Researcher: The target is the antibiotic biosynthesis monooxygenase of Labrenzia sp. OB1: MPSSLFIFAEIKPKPEHFKDAQKAIIGILDQTRAESGCRSFKLFEAPDQDTLYLFEEWQDQDALDQHHAQPYTSAVFKAYEGWLAQPPHILPLHGVK

The starting antibody Fv is: VH: QVQLQQSGPELVRPGASVKMSCKASGYPFPFTAMHWVKQRPGQALEWIGMIIPINDQTTLNQKFRGKATLNVDKSSNTAYMQLSSLTSEDSAVYYCARGLISLKYWGQGTTLTVSS VL: DIQMTQSPASLSASVGETVTITCRASENIDNYLTWYQQKQGKSPQLLVYNADKLAEGVPSRFSGSGSGTQFSLKINSLQPEDFGGYFCQHYYSYPWTFGGGTKLEVK

This is the structural model for those sequences.
């Protein structure tokens, strides 16, 4: 597919909430990957467990909009209001080859 | 349903500043970029810049550096654009629009008139 | 900045005709190209994204094509509601830029 929407997200939880933030995203992985417009949704952590990273690939903007509208996605974002040391950093990307 | 409601028309003098608003509803406001676009008759539309509300992540067209400042208020789901040092060249319709790539949803536009 | 050169600037046509509007990018933008329609006094409306993907709710008489530097919007069998403004926009890199627009008028 030549035209995907790629998202890289950097998530920095407060130290006491790192596992909470991690569990919240783990809890939506299956549902997210099952969305018809989701091509990839991968969670990573830094080796020192201070940062979570998401690499996402969506069919298009409508697919991402539908994901953000899901109750399970909204629940994660609401929980994150109290758990993050800083707001997430979001980087839209173009594919190279 | 996604809606973008912009503030009303502005009539201002040269040299002043103006702040216009774009209130969003119907989507998770923090996670999708809000863009601002300038339209003058007889000229191509101009992209001013965008802001992603979750972290105030801003990208501004270099042409509008020093002219436009983008802000958000996440508690009211409202994006703001301030234009400074106004001249007649700033008279235009200004739109907000949302998206990370395609701009499917647009506000109704705010008409700015700068006259002496 | 990537320049978008749109042609024609104005076009007269009758209901039922087929018309084509073109955009040329000054650099390769792959397929990162959108088409918008704008009626007089109204906000733009998305027609096509990713060069050839029809937005939801847009009639199938609209189609986009092209990649790289050359792009077209085709409107088959014009309807009365199709008269108005059309413009392209790339989102390959910042700043995003727009074509100069095409005014489609009834003959």

Where does it sit?

Modeller: The heavy chain (HC) meets helical residues from Gln61 to Phe77 and the stretch from Pro87 to Ile90. The light chain (LC) reaches Ser3, Asp60 and His94. Numbering is sequential along each chain, and residues without HC or LC belong to the target. All structures and binding effects here are computed, with none measured.

Researcher: HC Phe31, in CDR-H1, rests against His68 and Phe77. What does HC F31L do?

Modeller: Predicted binding is essentially unchanged, so the starting Fv remains the working design. Leucine keeps both contacts, suggesting that an aromatic ring is optional here.

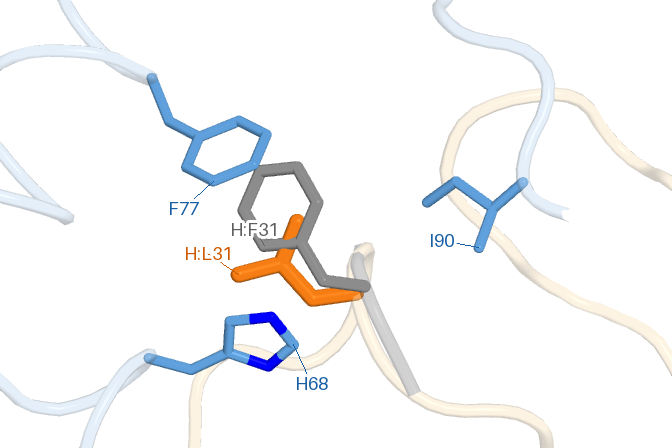
HC F31L near His68, Phe77 and Ile90, with the old side chain gray, the new one orange and target residues blue. In every panel, a dashed line is a polar contact in that particular model; the description keeps to bonds found in a majority of the models.

Researcher: In CDR-H2, HC Asn55 touches Pro87 and hydrogen-bonds to the Pro88 backbone. And HC N55V?

Modeller: It scores far below the working design, with no reliable placement on the target. Valine is branched and lacks the polar amide, so both shape and chemistry may be responsible.

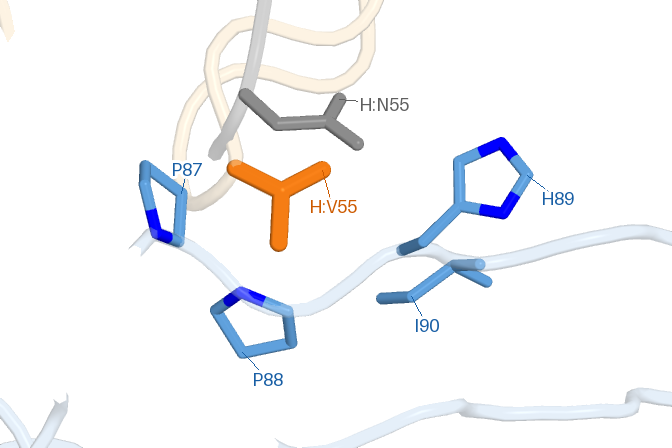
HC N55V beside Pro87, Pro88, His89 and Ile90.

Researcher: HC Leu100, in CDR-H3, makes a backbone hydrogen bond to Gln61. How does HC L100Y fare?

Modeller: Predicted binding is improved, and this becomes the working design. Tyrosine keeps that bond and reaches Leu5, Ile7, Leu64 and Pro92, while HC Pro28 gains Phe77. The larger ring probably covers a hydrophobic patch that leucine leaves unused.

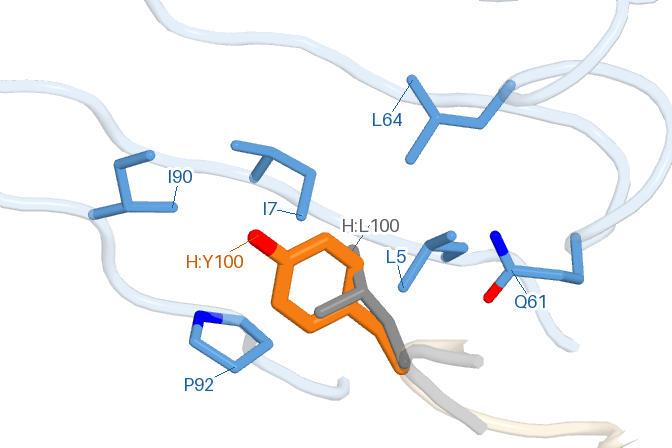
HC L100Y with Leu5, Ile7, Gln61, Leu64, Ile90 and Pro92.

Researcher: HC Gln57, in CDR-H2, lies against His89 and hydrogen-bonds to the Ile90 backbone. What about HC Q57Y?

Modeller: It scores about level and is not kept. Tyrosine trades those contacts for Leu91, HC Asn55 loses its bond to Pro88, and LC Asn31 settles against Ser3. The new packing may offset the lost bonds, so neither bond looks indispensable.

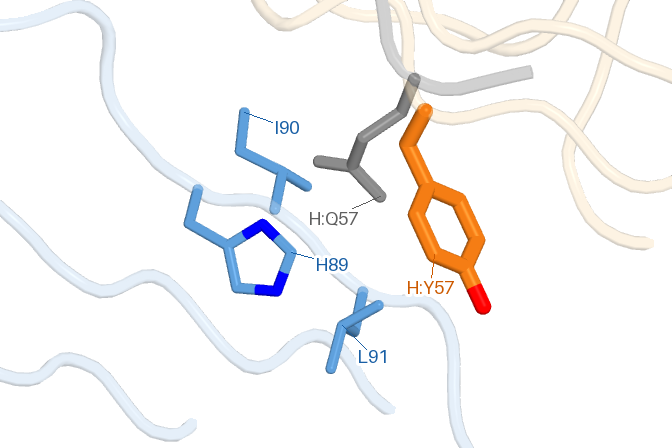
HC Q57Y near His89, Ile90 and Leu91.

Researcher: Take HC P28N + HC Q57E + HC G99A. The CDR-H1 proline contacts His68 and Phe77, the glutamine His89 and Ile90, and the CDR-H3 glycine only grazes Gln61.

Modeller: The calculation strongly disfavors this mutant and yields no trustworthy complex. Losing the proline's packing or crowding the glycine's position could matter, but the three effects cannot be separated.

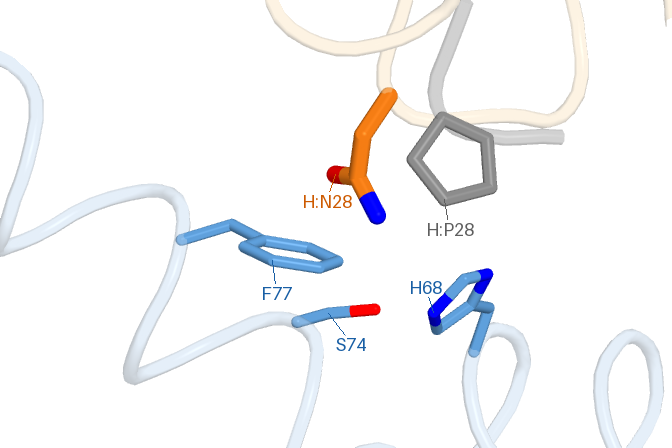
HC P28N, one of the three mutations, near His68, Ser74 and Phe77.

Researcher: What about HC G99A + LC D30V? Besides that glycine beside Gln61, it replaces a CDR-L1 aspartate paired with Lys97.

Modeller: The pair is expected to reduce affinity and is dropped. Alanine still just brushes Gln61, and valine loses the salt bridge. HC Tyr100 gives up Ile7 and Pro92 for hydrogen bonds to Asp65 and His68. Either the missing charge or the displaced ring could explain the decline.

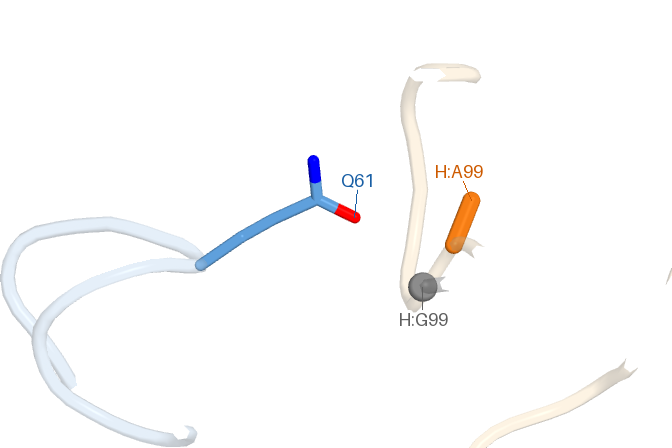
HC G99A beside Gln61.

Researcher: LC Asn31, in CDR-L1, hydrogen-bonds to Ser3. What happens with LC N31D?

Modeller: This one scores above the working design and replaces it. Aspartate bonds to both the side chain and backbone of Ser3. Its carboxylate offers two acceptor oxygens at nearly the same size, which likely suits these donors.

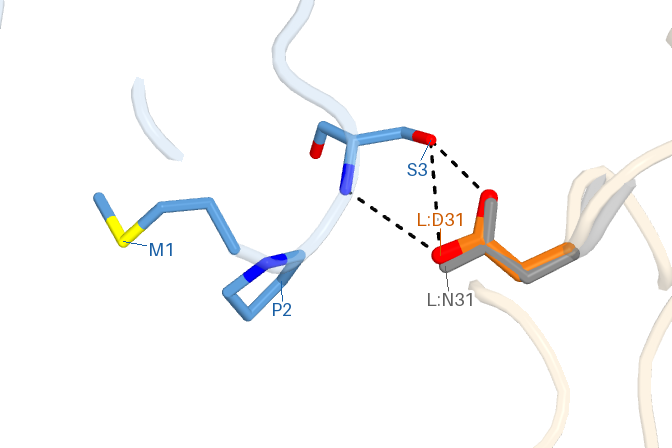
LC N31D near Met1, Pro2 and Ser3.

Researcher: Consider HC T32W + HC I52L + LC Y92W. The CDR-H1 threonine hardly reaches His68, and the CDR-H2 isoleucine contacts Ile90. The CDR-L3 tyrosine lies against His94 and bonds to it through its own backbone.

Modeller: Predicted binding is reduced, so none is kept. HC Trp32 spreads over Gln61, Leu64, Asp65 and His68, and the other two retain their partners. However, HC Tyr100 loses Leu5 and HC Gln57 stops packing against His89. Added bulk may disturb the existing fit, though no single mutation can be blamed.

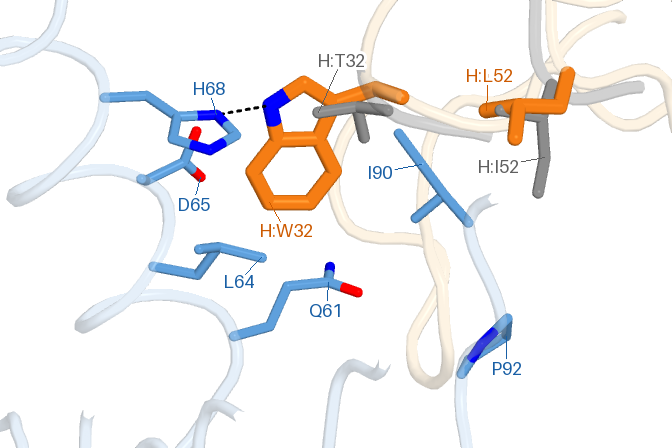
HC T32W and HC I52L with Gln61, Leu64, Asp65, His68, Ile90 and Pro92.

Researcher: HC Ile101, in CDR-H3, touches Leu5, Asp60 and Gln61, and LC Tyr92 has those His94 contacts. How about HC I101T + LC Y92E?

Modeller: The calculation favors the pair, and both enter the working design. Threonine makes a backbone bond to Gln61, glutamate keeps the one to His94, and LC Tyr91 regains its own to His94. Both positions shed packing, and HC Lys104 loses its salt bridge to Asp62. Polar side chains may suit these spots, but the contacts do not clearly explain the gain.

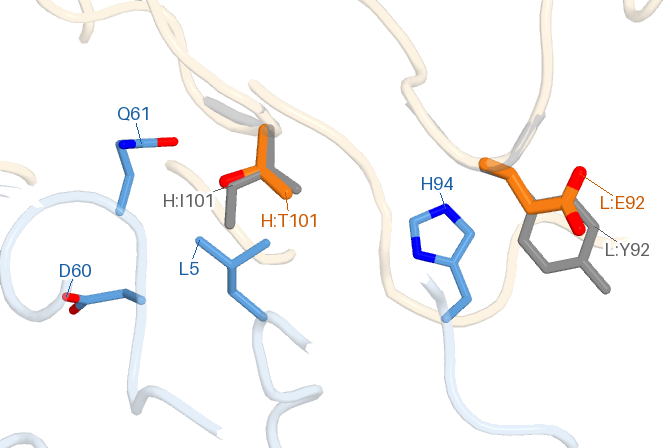
HC I101T and LC Y92E with Leu5, Asp60, Gln61 and His94.

Researcher: HC Ser102, also in CDR-H3, scarcely meets Gln61. And HC S102N?

Modeller: Predicted binding is about the same, and serine stays. Asparagine is equally peripheral, apparently finding no new partner.

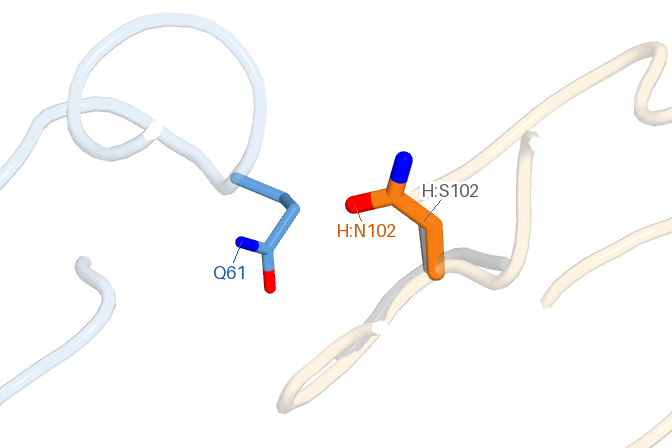
HC S102N beside Gln61.

Researcher: What of HC P30I + HC D56G + HC Q57E? The first two, in CDR-H1 and CDR-H2, have no lasting target contact. The glutamine now packs against His89 and bonds to it and the Ile90 backbone.

Modeller: Together they are expected to enhance affinity, and all three are carried forward. Glutamate keeps only the His89 hydrogen bond, and the other two remain out of contact. HC Phe31 regains His68, while HC Asn55 leaves Pro87. Altered loop shape could contribute, but the cause is unresolved. Glutamate is evidently tolerated here, which casts suspicion on its two companions in the earlier triple mutant.

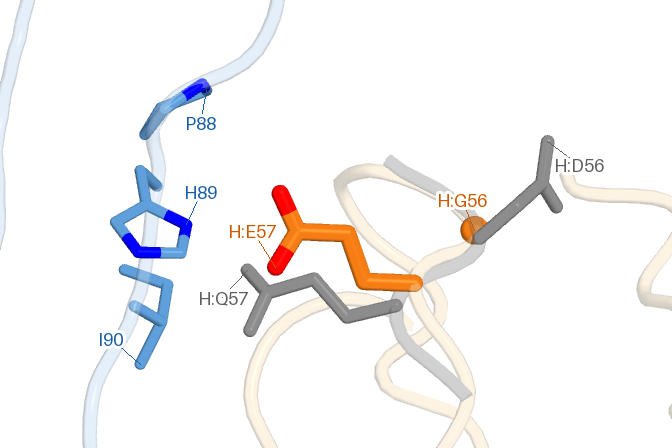
HC Q57E and HC D56G near Pro88, His89 and Ile90.

Researcher: HC Ile52 sits on Ile90, and LC Glu92 has its backbone bond to His94. What does HC I52Y + LC E92Y give?

Modeller: It scores far below the working design. HC Tyr52 contacts Pro92 instead of Ile90, while the restored LC Tyr92 keeps the His94 bond. HC Thr101 loses its bond to Gln61, and LC Asp31 its bond to the Ser3 backbone. A ring at HC position 52 may shift the binder, although the reversion could contribute too.

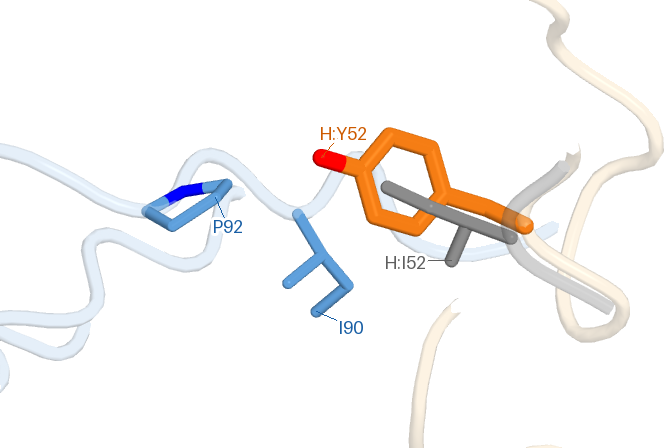
HC I52Y near Ile90 and Pro92.

Researcher: And HC I52W alone, at that same Ile90 contact?

Modeller: Predicted binding is reduced, so isoleucine stays. Tryptophan reaches Ile90 and Pro92, but HC Tyr100 loses Pro92, and both LC Asp31 and LC Tyr32 lose a contact with Ser3. The large ring seems to compete for space that HC Tyr100 already uses.

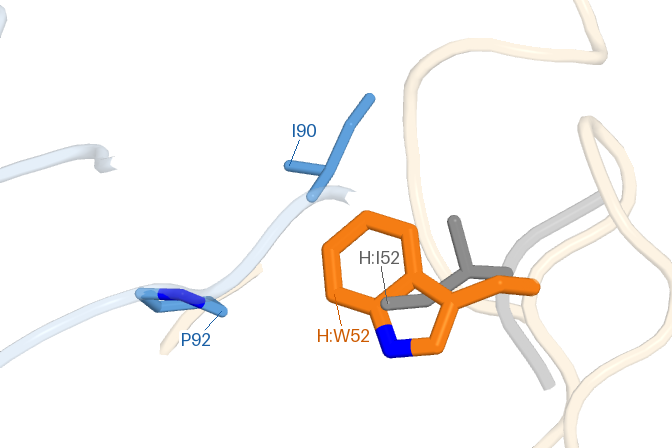
HC I52W near Ile90 and Pro92.

Researcher: LC Tyr32, in CDR-L1, lies against Ser3 and His94, and HC Gly99 still skims Gln61. How does HC G99S + LC Y32N do?

Modeller: It is strongly disfavored by the calculation, and no dependable binding mode emerges. Removing the ring or enlarging the glycine could each be responsible.

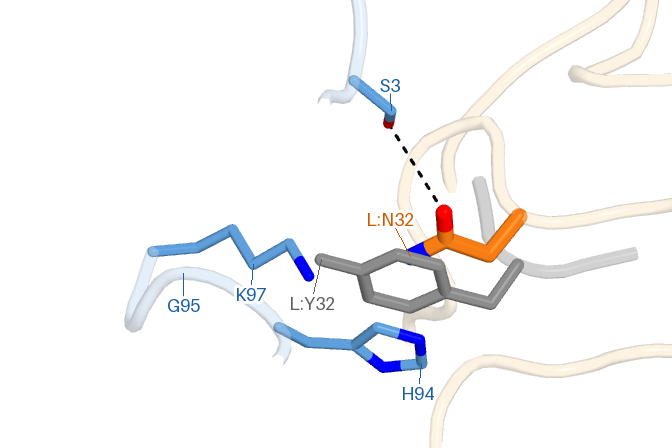
LC Y32N with Ser3, His94, Gly95 and Lys97.

Researcher: What about HC G99L by itself, at that faint Gln61 contact?

Modeller: It scores far below the working design, with no convincing complex. Every mutant replacing this glycine falls behind, and this one isolates the position. Glycine probably provides clearance or a backbone shape that positions HC Tyr100.

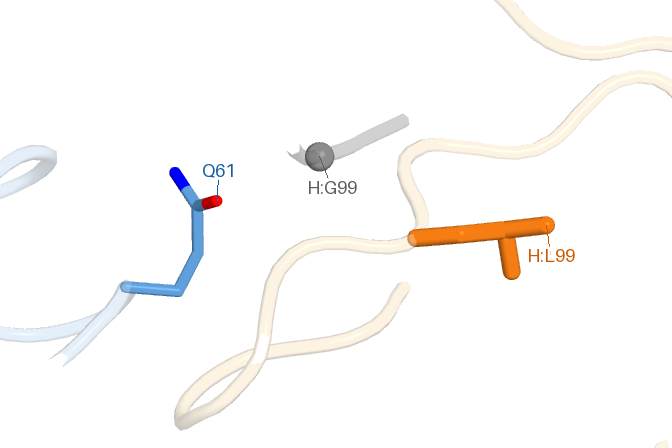
HC G99L beside Gln61, with the mutant laid onto the earlier design's pose.

Researcher: Which design comes out best overall?

Modeller: The one carrying HC P30I + HC D56G + HC Q57E + HC L100Y + HC I101T + LC N31D + LC Y92E. It scores far above the start, with a confidently predicted interface.

Its sequence is: VH: QVQLQQSGPELVRPGASVKMSCKASGYPFIFTAMHWVKQRPGQALEWIGMIIPINGETTLNQKFRGKATLNVDKSSNTAYMQLSSLTSEDSAVYYCARGYTSLKYWGQGTTLTVSS VL: DIQMTQSPASLSASVGETVTITCRASENIDDYLTWYQQKQGKSPQLLVYNADKLAEGVPSRFSGSGSGTQFSLKINSLQPEDFGGYFCQHYESYPWTFGGGTKLEVK

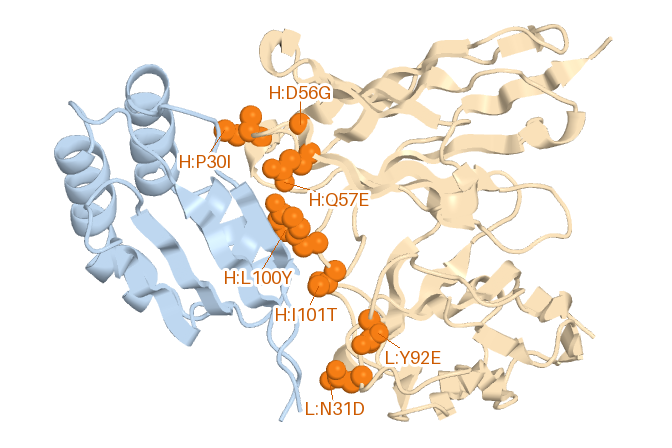
The final complex, with the target pale blue, the binder pale orange and side chains that differ from the start as orange spheres.

Researcher: So what does this target want from a binder?

Modeller: The predictions favor tyrosine at HC 100, covering Leu5, Ile7, Leu64 and Pro92, and aspartate at LC 31, accepting hydrogen bonds from Ser3. Those two gains are individually isolated. Around them, the favored design keeps HC Ile52 on Ile90, HC Asn55 at the Pro88 backbone, and hydrophobic HC Pro28 and HC Phe31 at the His68 and Phe77 patch. HC Arg98 pairs with Asp65, LC Tyr32 spans Ser3 and His94, and backbone bonds hold Gln61 and His94. Polar residues at HC 57, HC 101 and LC 92 are favored, though only as parts of combinations.

The calculations argue against replacing HC Gly99, putting valine at HC 55, or placing large rings at HC 52. Extra contacts appear unhelpful when they pull HC Tyr100 off its hydrophobic patch.